The binder covered a surface formed by an exposed strand edge, the loops beside it and a largely hydrophobic helical stretch near the C-terminus of the target. That target was a Chloroflexota protein containing the N-terminal domain of the ATP synthase F1 delta/epsilon subunit, and the binder was an 82-residue minibinder. All structures and binding effects described here were predicted by computation, and none was measured.

Target sequence: MGFEPLRVMVLTPAETLLDVTEVEWVQVQLADGCGIGVYPGHAPLLAETVTAPIRYALKASGEHTLDLEAGILQISEEGVTILTSGSPQPDEDSLPCSVDSARFDRLARELLSRLKTWPENVLVDEEEG

Starting binder sequence: SLPFVKRQLKNYARVYEVLDEEGYRLWVAENKKGEFDLWVLPTFRGEKQLFIFRVKDRRQAEFLLSEEGRRELRRIMEDFQN

The predicted pose of the binder on its target:
């Protein structure tokens, strides 16, 4: 059973742009030029983001995208919160949106799956009291 | 990217390098509360994406740092590169 699905909130000083639960993952672009993939069980983190889309996956409806201005990504036990000044005007048809996100998602899921069992499966194979 | 990861890792009490290869770097980091996180920084076709996973406990952290754990992680990361 592991961790609860993510709750993702996106806030501006004036309003809530997004408040969703049952999120399988969210991908955010960071100010230093890499993305970060956030999955249930993610460690706490505070990081600056860039003006770029975020992507998030809902089990029932698949992947969604939301265009955001640069801001702050906050990951905590309560979930994922992004603080931003708002949504930019549509001028970011330019990347850095991930072009290989499915490949990175496969890697993340493989690692999470293994982290649910390591090292218990290895120790079980040598179970001698 | 790598400079960001290195700055963030300084907030941990201890950091152990697990793998350092051309297409990926992995660390196990211990915070001041004795909790462990696995940091994974793969690169594929020039794109980098950071993953940080809570490690279950010290025993799992020790496995990740063992020869067997490193071998398993390398296999997974090499499959990703393929």
């Amino acid at each position: 059973m592991g961790f609860e699905p993510l709750r993702v909130m996106v806030l501006t000083p004036a309003e809530t742009l997004l408040d969703v639960t049952e999120v399988e993952w969210v991908q955010v672009q960071l100010a230093d030029g890499c993305g970060i993939g956030v999955y249930p069980g993610h460690a706490p983190l505070l990081a600056e983001t860039v003006t770029a889309p975020i992507r998030y996956a809902l089990k029932a409806s698949g992947e969604h995208t939301l265009d955001l201005e640069a801001g702050i990504l906050q990951i905590s036990e309560e979930g994922v919160t992004i603080l931003t000044s708002g949504s930019p005007q549509p001028d970011e048809d330019s990347l850095p949106c991930s072009v290989d996100s499915a490949r990175f998602d496969r890697l993340a899921r493989e690692l999470l799956s293994r982290l649910k069992t390591w090292p218990e499966n290895v120790l079980v194979d040598e179970e001698e009291g | 990217s790598l400079p960001f990861v290195k700055r963030q890792l300084k907030n941990y009490a201890r950091v152990y390098e697990v793998l350092d290869e051309e297409g990926y770097r992995l660390w196990v980091a211990e915070n001041k509360k004795g909790e462990f996180d696995l940091w994974v920084l793969p690169t594929f076709r020039g794109e980098k994406q950071l993953f940080i996973f809570r490690v279950k406990d010290r025993r799992q952290a020790e496995f990740l740092l063992s020869e067997e754990g490193r071998r398993e992680l390398r296999r997974i990361m090499e499959d990703f590169q393929n």

In the starting model, the binder's fourth strand paired with the backbone of target Gly35 and Gly37. Its third and fourth strands and its second and third helices enclosed the target's helical stretch, from Arg103 to the loop at Trp118, while its first helix lay against target Leu30, Asp32, Leu45 and Ala47. Each mutant was made from, and compared with, the best design so far, called the reference. Changes were always made in the binder.

## Positions 51 and 64

Changing Phe51 to Tyr and Leu64 to Ile was predicted to stabilize the complex, and this mutant became the reference. On the fourth strand, Tyr51 kept the packing against target Gly37, Tyr39, Phe104 and Ala108 and added a hydrogen bond to the Phe104 backbone. In the second helix, Ile64 stayed on target Trp118 but left Leu115, which binder Leu38 now touched. A hydroxyl that found a partner without costing any ring contact was a plausible source of the gain, although neither change was tested alone.

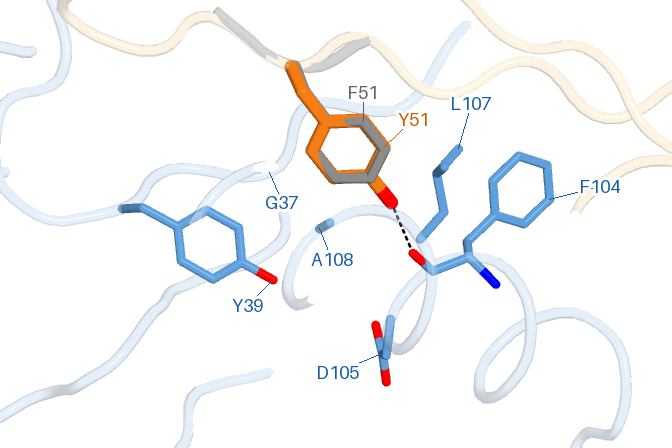
Phe51 to Tyr near target Gly37, Tyr39, Phe104 and Ala108, with the old side chain in gray, the new one in orange and target residues in blue. Each close-up shows one of several predicted models, with close polar atoms joined by dashes; the discussion ignores those that don't recur across predictions.

## Positions 54 and 56

Arg54 to Lys with Lys56 to Arg was computed to be unfavorable, and the reference was kept. Both changes preserved positive charge. Strand residue 54 still packed against target Phe3, and loop residue 56 kept its salt bridge to target Glu120 while gaining a hydrogen bond to the Trp118 backbone. These contacts did not explain the result.

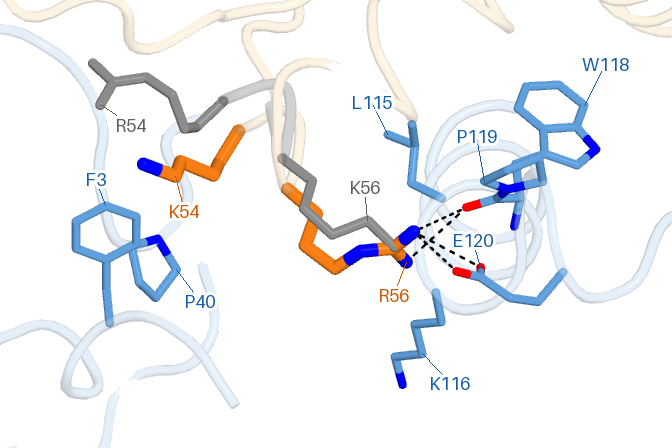
Arg54 to Lys and Lys56 to Arg, shown with target Phe3, Trp118 and Glu120.

## Positions 50 and 59

The mutant combining Leu50 to Gly and Arg59 to Lys was predicted to destabilize the complex strongly and was discarded. Gly50 maintained the strand pairing but had no side chain to cover target Ile36, which binder Ile52 contacted instead. In the second helix, Lys59 stayed on target Pro119 but lacked the arginine's salt bridge to Glu120. Binder Pro42 and Phe44 also lost contact with target Phe104. Glycine's flexibility may have loosened the sheet, but the lost salt bridge could also have contributed.

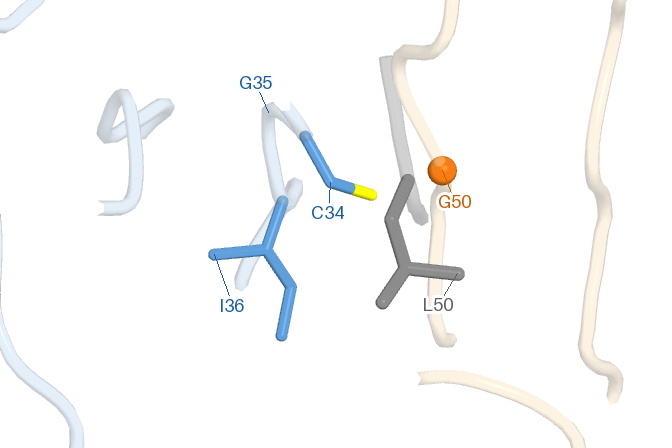
Leu50 to Gly beside target Cys34, Gly35 and Ile36.

## Positions 43 and 79

Thr43 to Met together with Asp79 to Trp was computed to be unfavorable and was not retained. Thr43, on the third strand, had only grazed target Phe104, and methionine made no lasting contact. In the third helix, Asp79 had lain marginally against target Arg103, whereas tryptophan packed on Arg106. Losing an acid near these arginines, or exposing greasy side chains at the rim, may have outweighed the new packing.

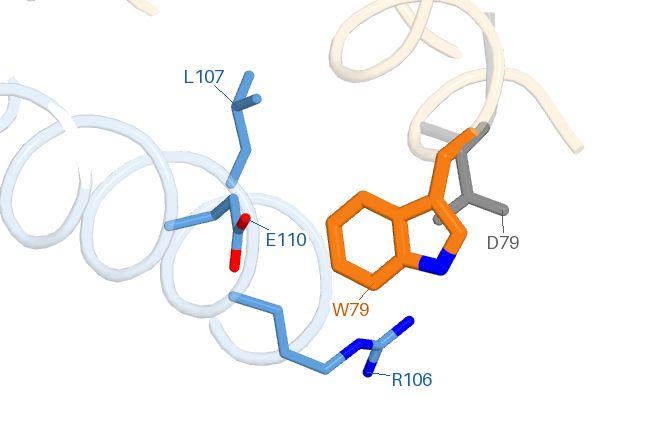
Asp79 to Trp next to target Arg106, Leu107 and Glu110.

## Positions 68 and 81

A predicted stabilization followed from Glu68 to Lys and Gln81 to Leu, and both changes entered the reference. Both sat in the third helix. Glu68 had packed against target Val122, whereas lysine reached Glu126 and formed a salt bridge. Residue 81 only brushed target Arg103 before and after. A positive charge should suit the target's acidic tail, but the bridge did not persist in later models, so the source of the gain remained uncertain.

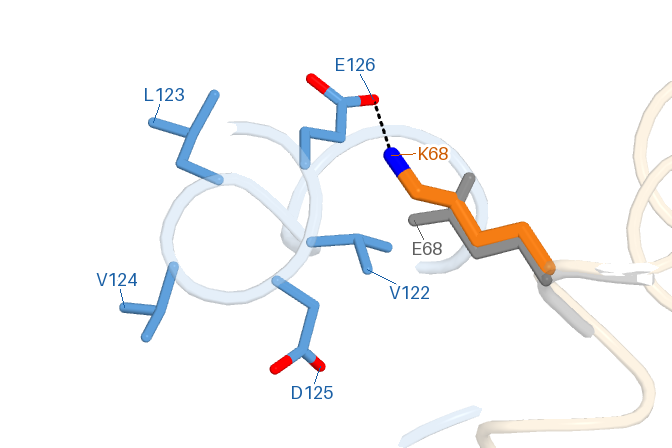
Glu68 to Lys alongside target Val122, Asp125 and Glu126.

## Positions 42 and 53

Pro42 to Thr and Phe53 to Tyr were together computed to be highly unfavorable, leaving the reference unchanged. On the third strand, Thr42 kept target Phe104 but lost Leu107. On the fourth, Tyr53 still packed on target Leu111, Leu112 and Leu115, but lost Tyr39 and exchanged packing on Ala108 for a hydrogen bond to its backbone. Nearby, binder Arg45 lost its salt bridge to target Asp100, and binder Tyr51 and Ile52 lost packing on Phe104 and His42, respectively. Added hydroxyls apparently fitted this hydrophobic area poorly, despite the new hydrogen bond.

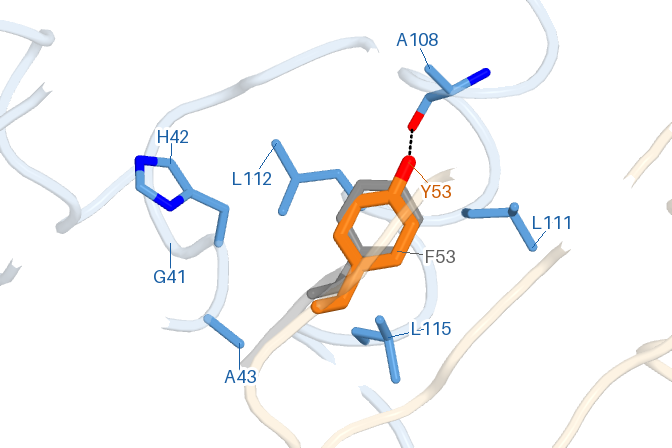
Phe53 to Tyr among target Ala108, Leu111, Leu112 and Leu115.

## Position 48

On its own, Lys48 to Ser was predicted to destabilize the complex, so lysine stayed. The fourth strand's backbone hydrogen bond to target Gly35 survived, but serine no longer packed against Cys34. This suggested that the long aliphatic part of lysine mattered as a cover for that residue.

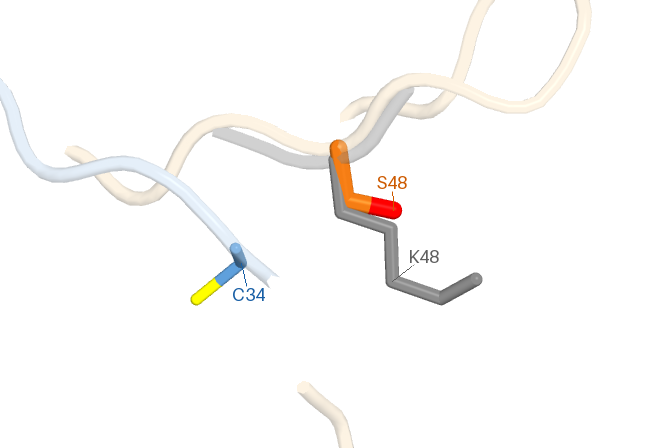
Lys48 to Ser opposite target Cys34.

## Position 37

Asp37 to Tyr was computed to be favorable and was carried into the reference. The third-strand aspartate had scarcely reached target Ala43, whereas tyrosine packed against it. Binder Gln8 also regained contact with target Leu45. An aromatic ring probably covered this small nonpolar loop residue better than a short, charged side chain could.

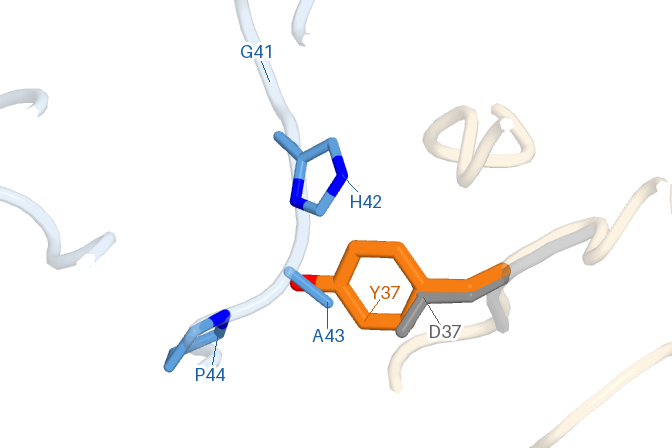
Asp37 to Tyr by the target loop of Gly41, His42, Ala43 and Pro44.

## Positions 37 and 38

With Tyr37 to Leu and Leu38 to Tyr, the predicted destabilization was large, and the mutant was dropped. Leu37 still packed on target Ala43, and its strand neighbor Tyr38 packed on target Leu115, which Leu38 had only skimmed. The contacts thus offered no clear cause. Loss of the ring at 37 and crowding at 38 were both possible.

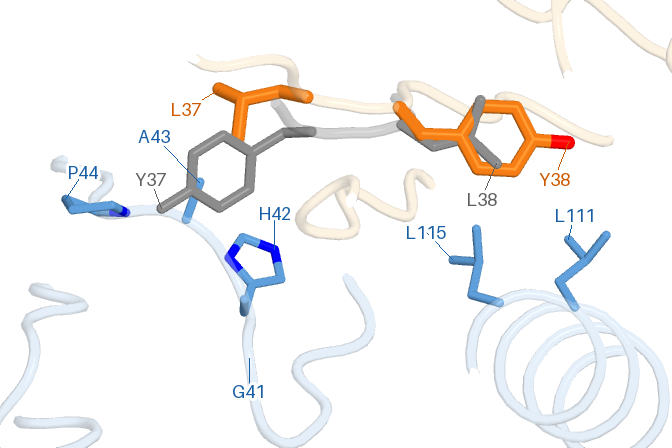
Tyr37 to Leu and Leu38 to Tyr, shown with target Ala43, Pro44, Leu111 and Leu115.

## Position 37 revisited

Tyr37 to Trp was computed to be essentially neutral, and tyrosine was kept. Tryptophan preserved the packing on target Ala43 and added a hydrogen bond to the Gly41 backbone. Either ring seemed to cover the loop adequately, and the extra bond brought no evident benefit.

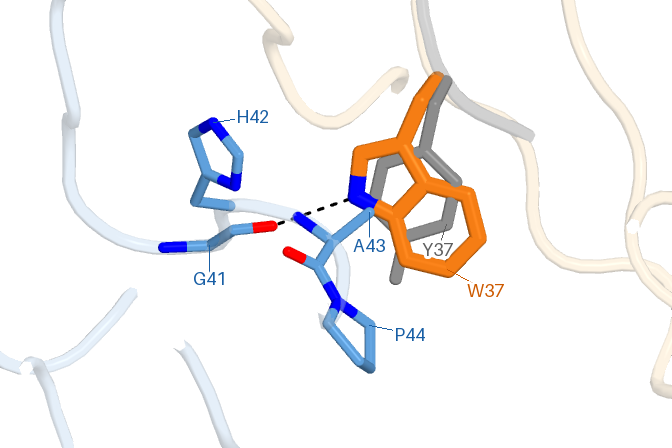
Tyr37 to Trp against target Gly41, His42, Ala43 and Pro44.

## Positions 4 and 72

Phe4 to Trp with Glu72 to Ala left the predicted stability about the same, and neither was adopted. In the first helix, Trp4 occupied the same patch of target Leu30, Asp32, Leu45 and Ala47, though binder Gln8 lost Leu45. In the third helix, Ala72 kept target Trp118 but gave up Val122. Both sites appeared tolerant, unless opposing effects canceled.

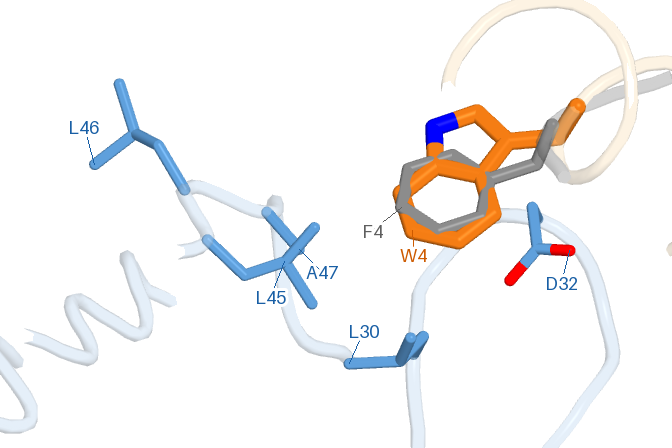
Phe4 to Trp on target Leu30, Asp32, Leu45 and Ala47.

## Positions 4 and 12

The pairing of Phe4 to Lys and Tyr12 to Met was predicted to destabilize the complex severely and was set aside. Lys4 lost the phenylalanine's packing and made only faint contact with target Leu46 and Ala47. Loop residue 12 lost its slight contact with target Ala43. Hydrogen bonds from binder Ser1 to target Asp32 and from binder Gln49 to target Gln27 also disappeared. A charge on this mostly nonpolar patch probably dislodged the first helix, although Met12 could not be excluded as a cause.

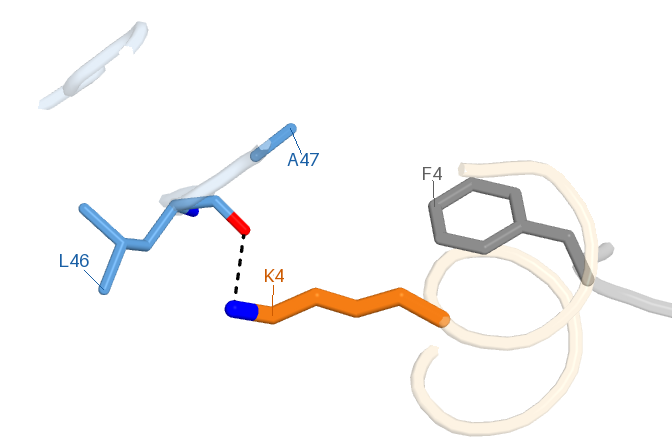
Phe4 to Lys near target Leu46 and Ala47, with the old binder laid onto the new pose.

## Positions 4 and 68

Phe4 to Leu and Lys68 to Glu had no appreciable computed effect, so the reference stood. Leu4 packed only on target Asp32, while binder Gln8 gained a hydrogen bond to the target Leu46 backbone, perhaps compensating. Lys68 had been only loosely near target Asp125, and glutamate made no stable contact. The result suggested that neither a ring at 4 nor a positive charge at 68 was essential.

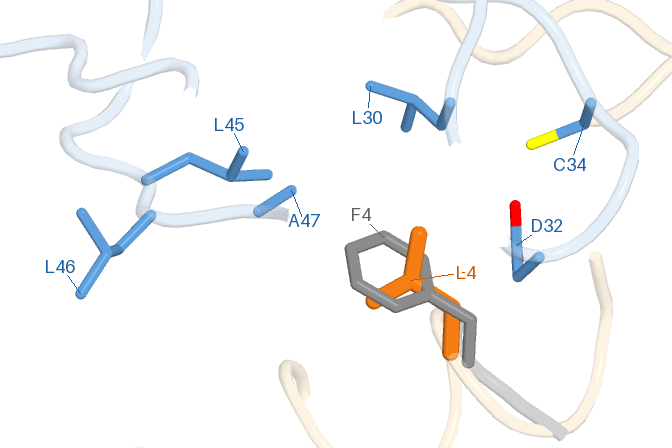
Phe4 to Leu, shown with target Leu30, Asp32, Leu45 and Ala47.

## Position 48 revisited

Lys48 to Arg was predicted neither to stabilize nor to destabilize the complex, and it was not taken forward. Arginine kept both the packing on target Cys34 and the backbone bond to Gly35. Together with the serine mutant, this pointed to a need for a long side chain, though a role for positive charge was not ruled out.

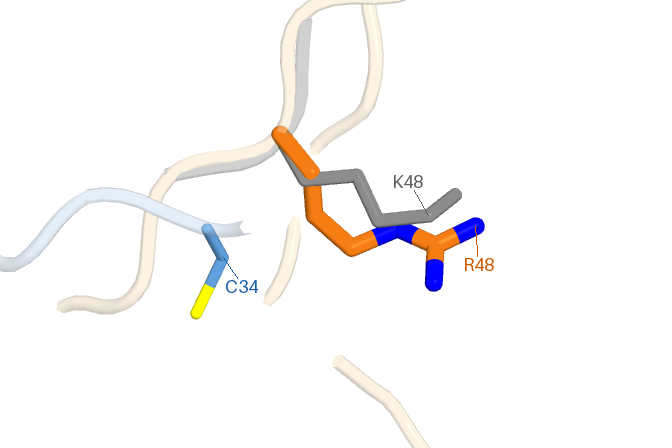
Lys48 to Arg beside target Cys34.

## Position 56

For Lys56 to Phe, the computed effect was negligible, and lysine remained. In this reference, the loop lysine lay only loosely near target Leu115, Lys116, Trp118 and Glu120. Phenylalanine packed instead on target Met1 and Phe3. The target's N-terminus may have been too mobile for this packing to add much.

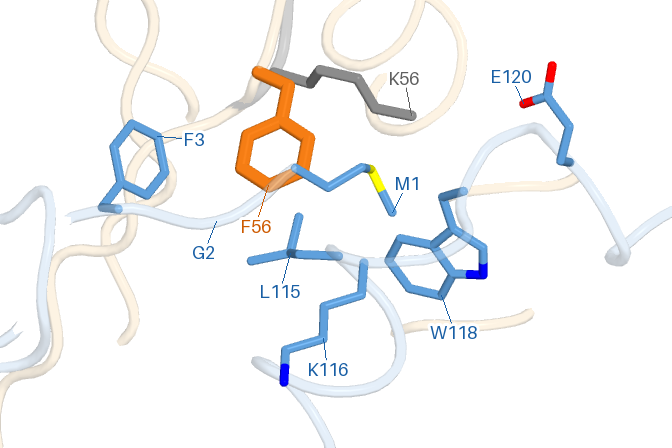
Lys56 to Phe near target Met1, Phe3, Lys116 and Glu120.

## Positions 38 and 49

Leu38 to Tyr combined with Gln49 to Ser was computed to be strongly unfavorable and was rejected. Tyr38 only grazed target Leu111 and Leu115. On the fourth strand, Ser49 kept target Phe104 but lost the glutamine's hydrogen bond to Gln27 and its packing on Gly35. Binder Phe4, Pro42 and Phe44 also lost contacts with target Leu45, Leu107 and Asp100, respectively. Serine was probably too short here. Tyr38 was also suspect, being shared with another strongly unfavorable mutant, but it was never isolated.

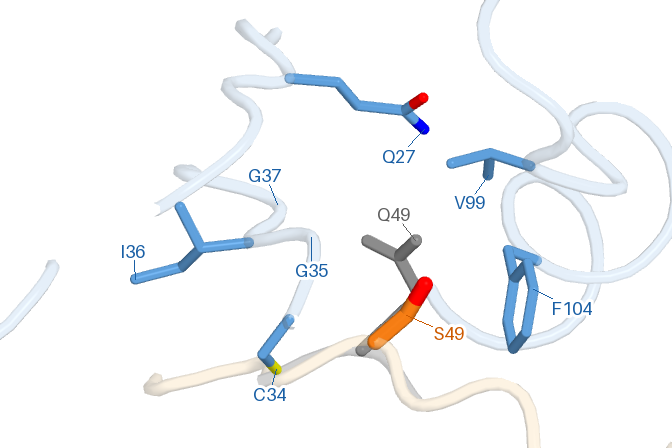
Gln49 to Ser among target Gln27, Gly35 and Phe104.

## The best design and what the target favored

The best design carried Asp37 to Tyr, Phe51 to Tyr, Leu64 to Ile, Glu68 to Lys and Gln81 to Leu. It was predicted to form a much more stable complex than the starting binder, with a confidently modeled interface.

Final binder sequence: SLPFVKRQLKNYARVYEVLDEEGYRLWVAENKKGEFYLWVLPTFRGEKQLYIFRVKDRRQAEFILSEKGRRELRRIMEDFLN

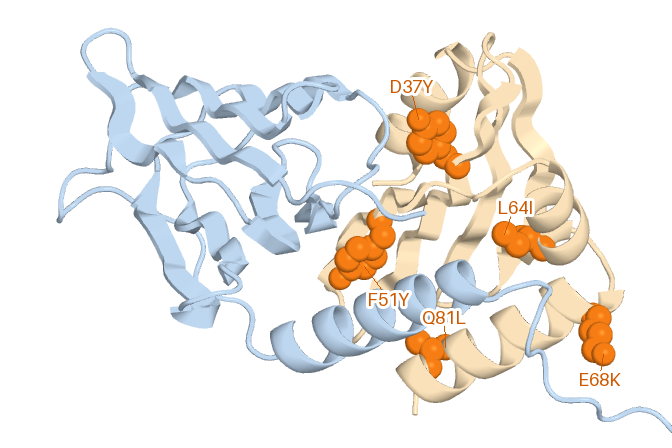
The whole final complex, with the target in pale blue, the binder in pale orange and side chains that differ from the start as orange spheres.

The predictions favored an intact fourth strand paired with target Gly35 and Gly37. Along it, they preferred Lys or Arg at 48 over target Cys34, Gln49 reaching Gln27, Leu50 on Ile36, Tyr51 bonded to the Phe104 backbone, and Phe53 among the target's leucines. Binder Pro42, Phe44 and Phe80 covered target Phe104 and its neighbors, while Phe63, Ile64, Leu73 and Ile76 surrounded Trp118, though of these only 42 and 64 were varied. At the edges, the predictions favored Tyr or Trp at 37 against target Ala43 and a hydrophobic residue at 4.

They argued against shortening side chains at 48 to 50, adding hydroxyls at 42 and 53, placing a charge at 4 or putting tyrosine at 38, although most of this evidence came from paired changes. Extra contacts at the rim did not reliably help, and a new hydrogen bond accompanied a predicted gain only where the packing around it was preserved.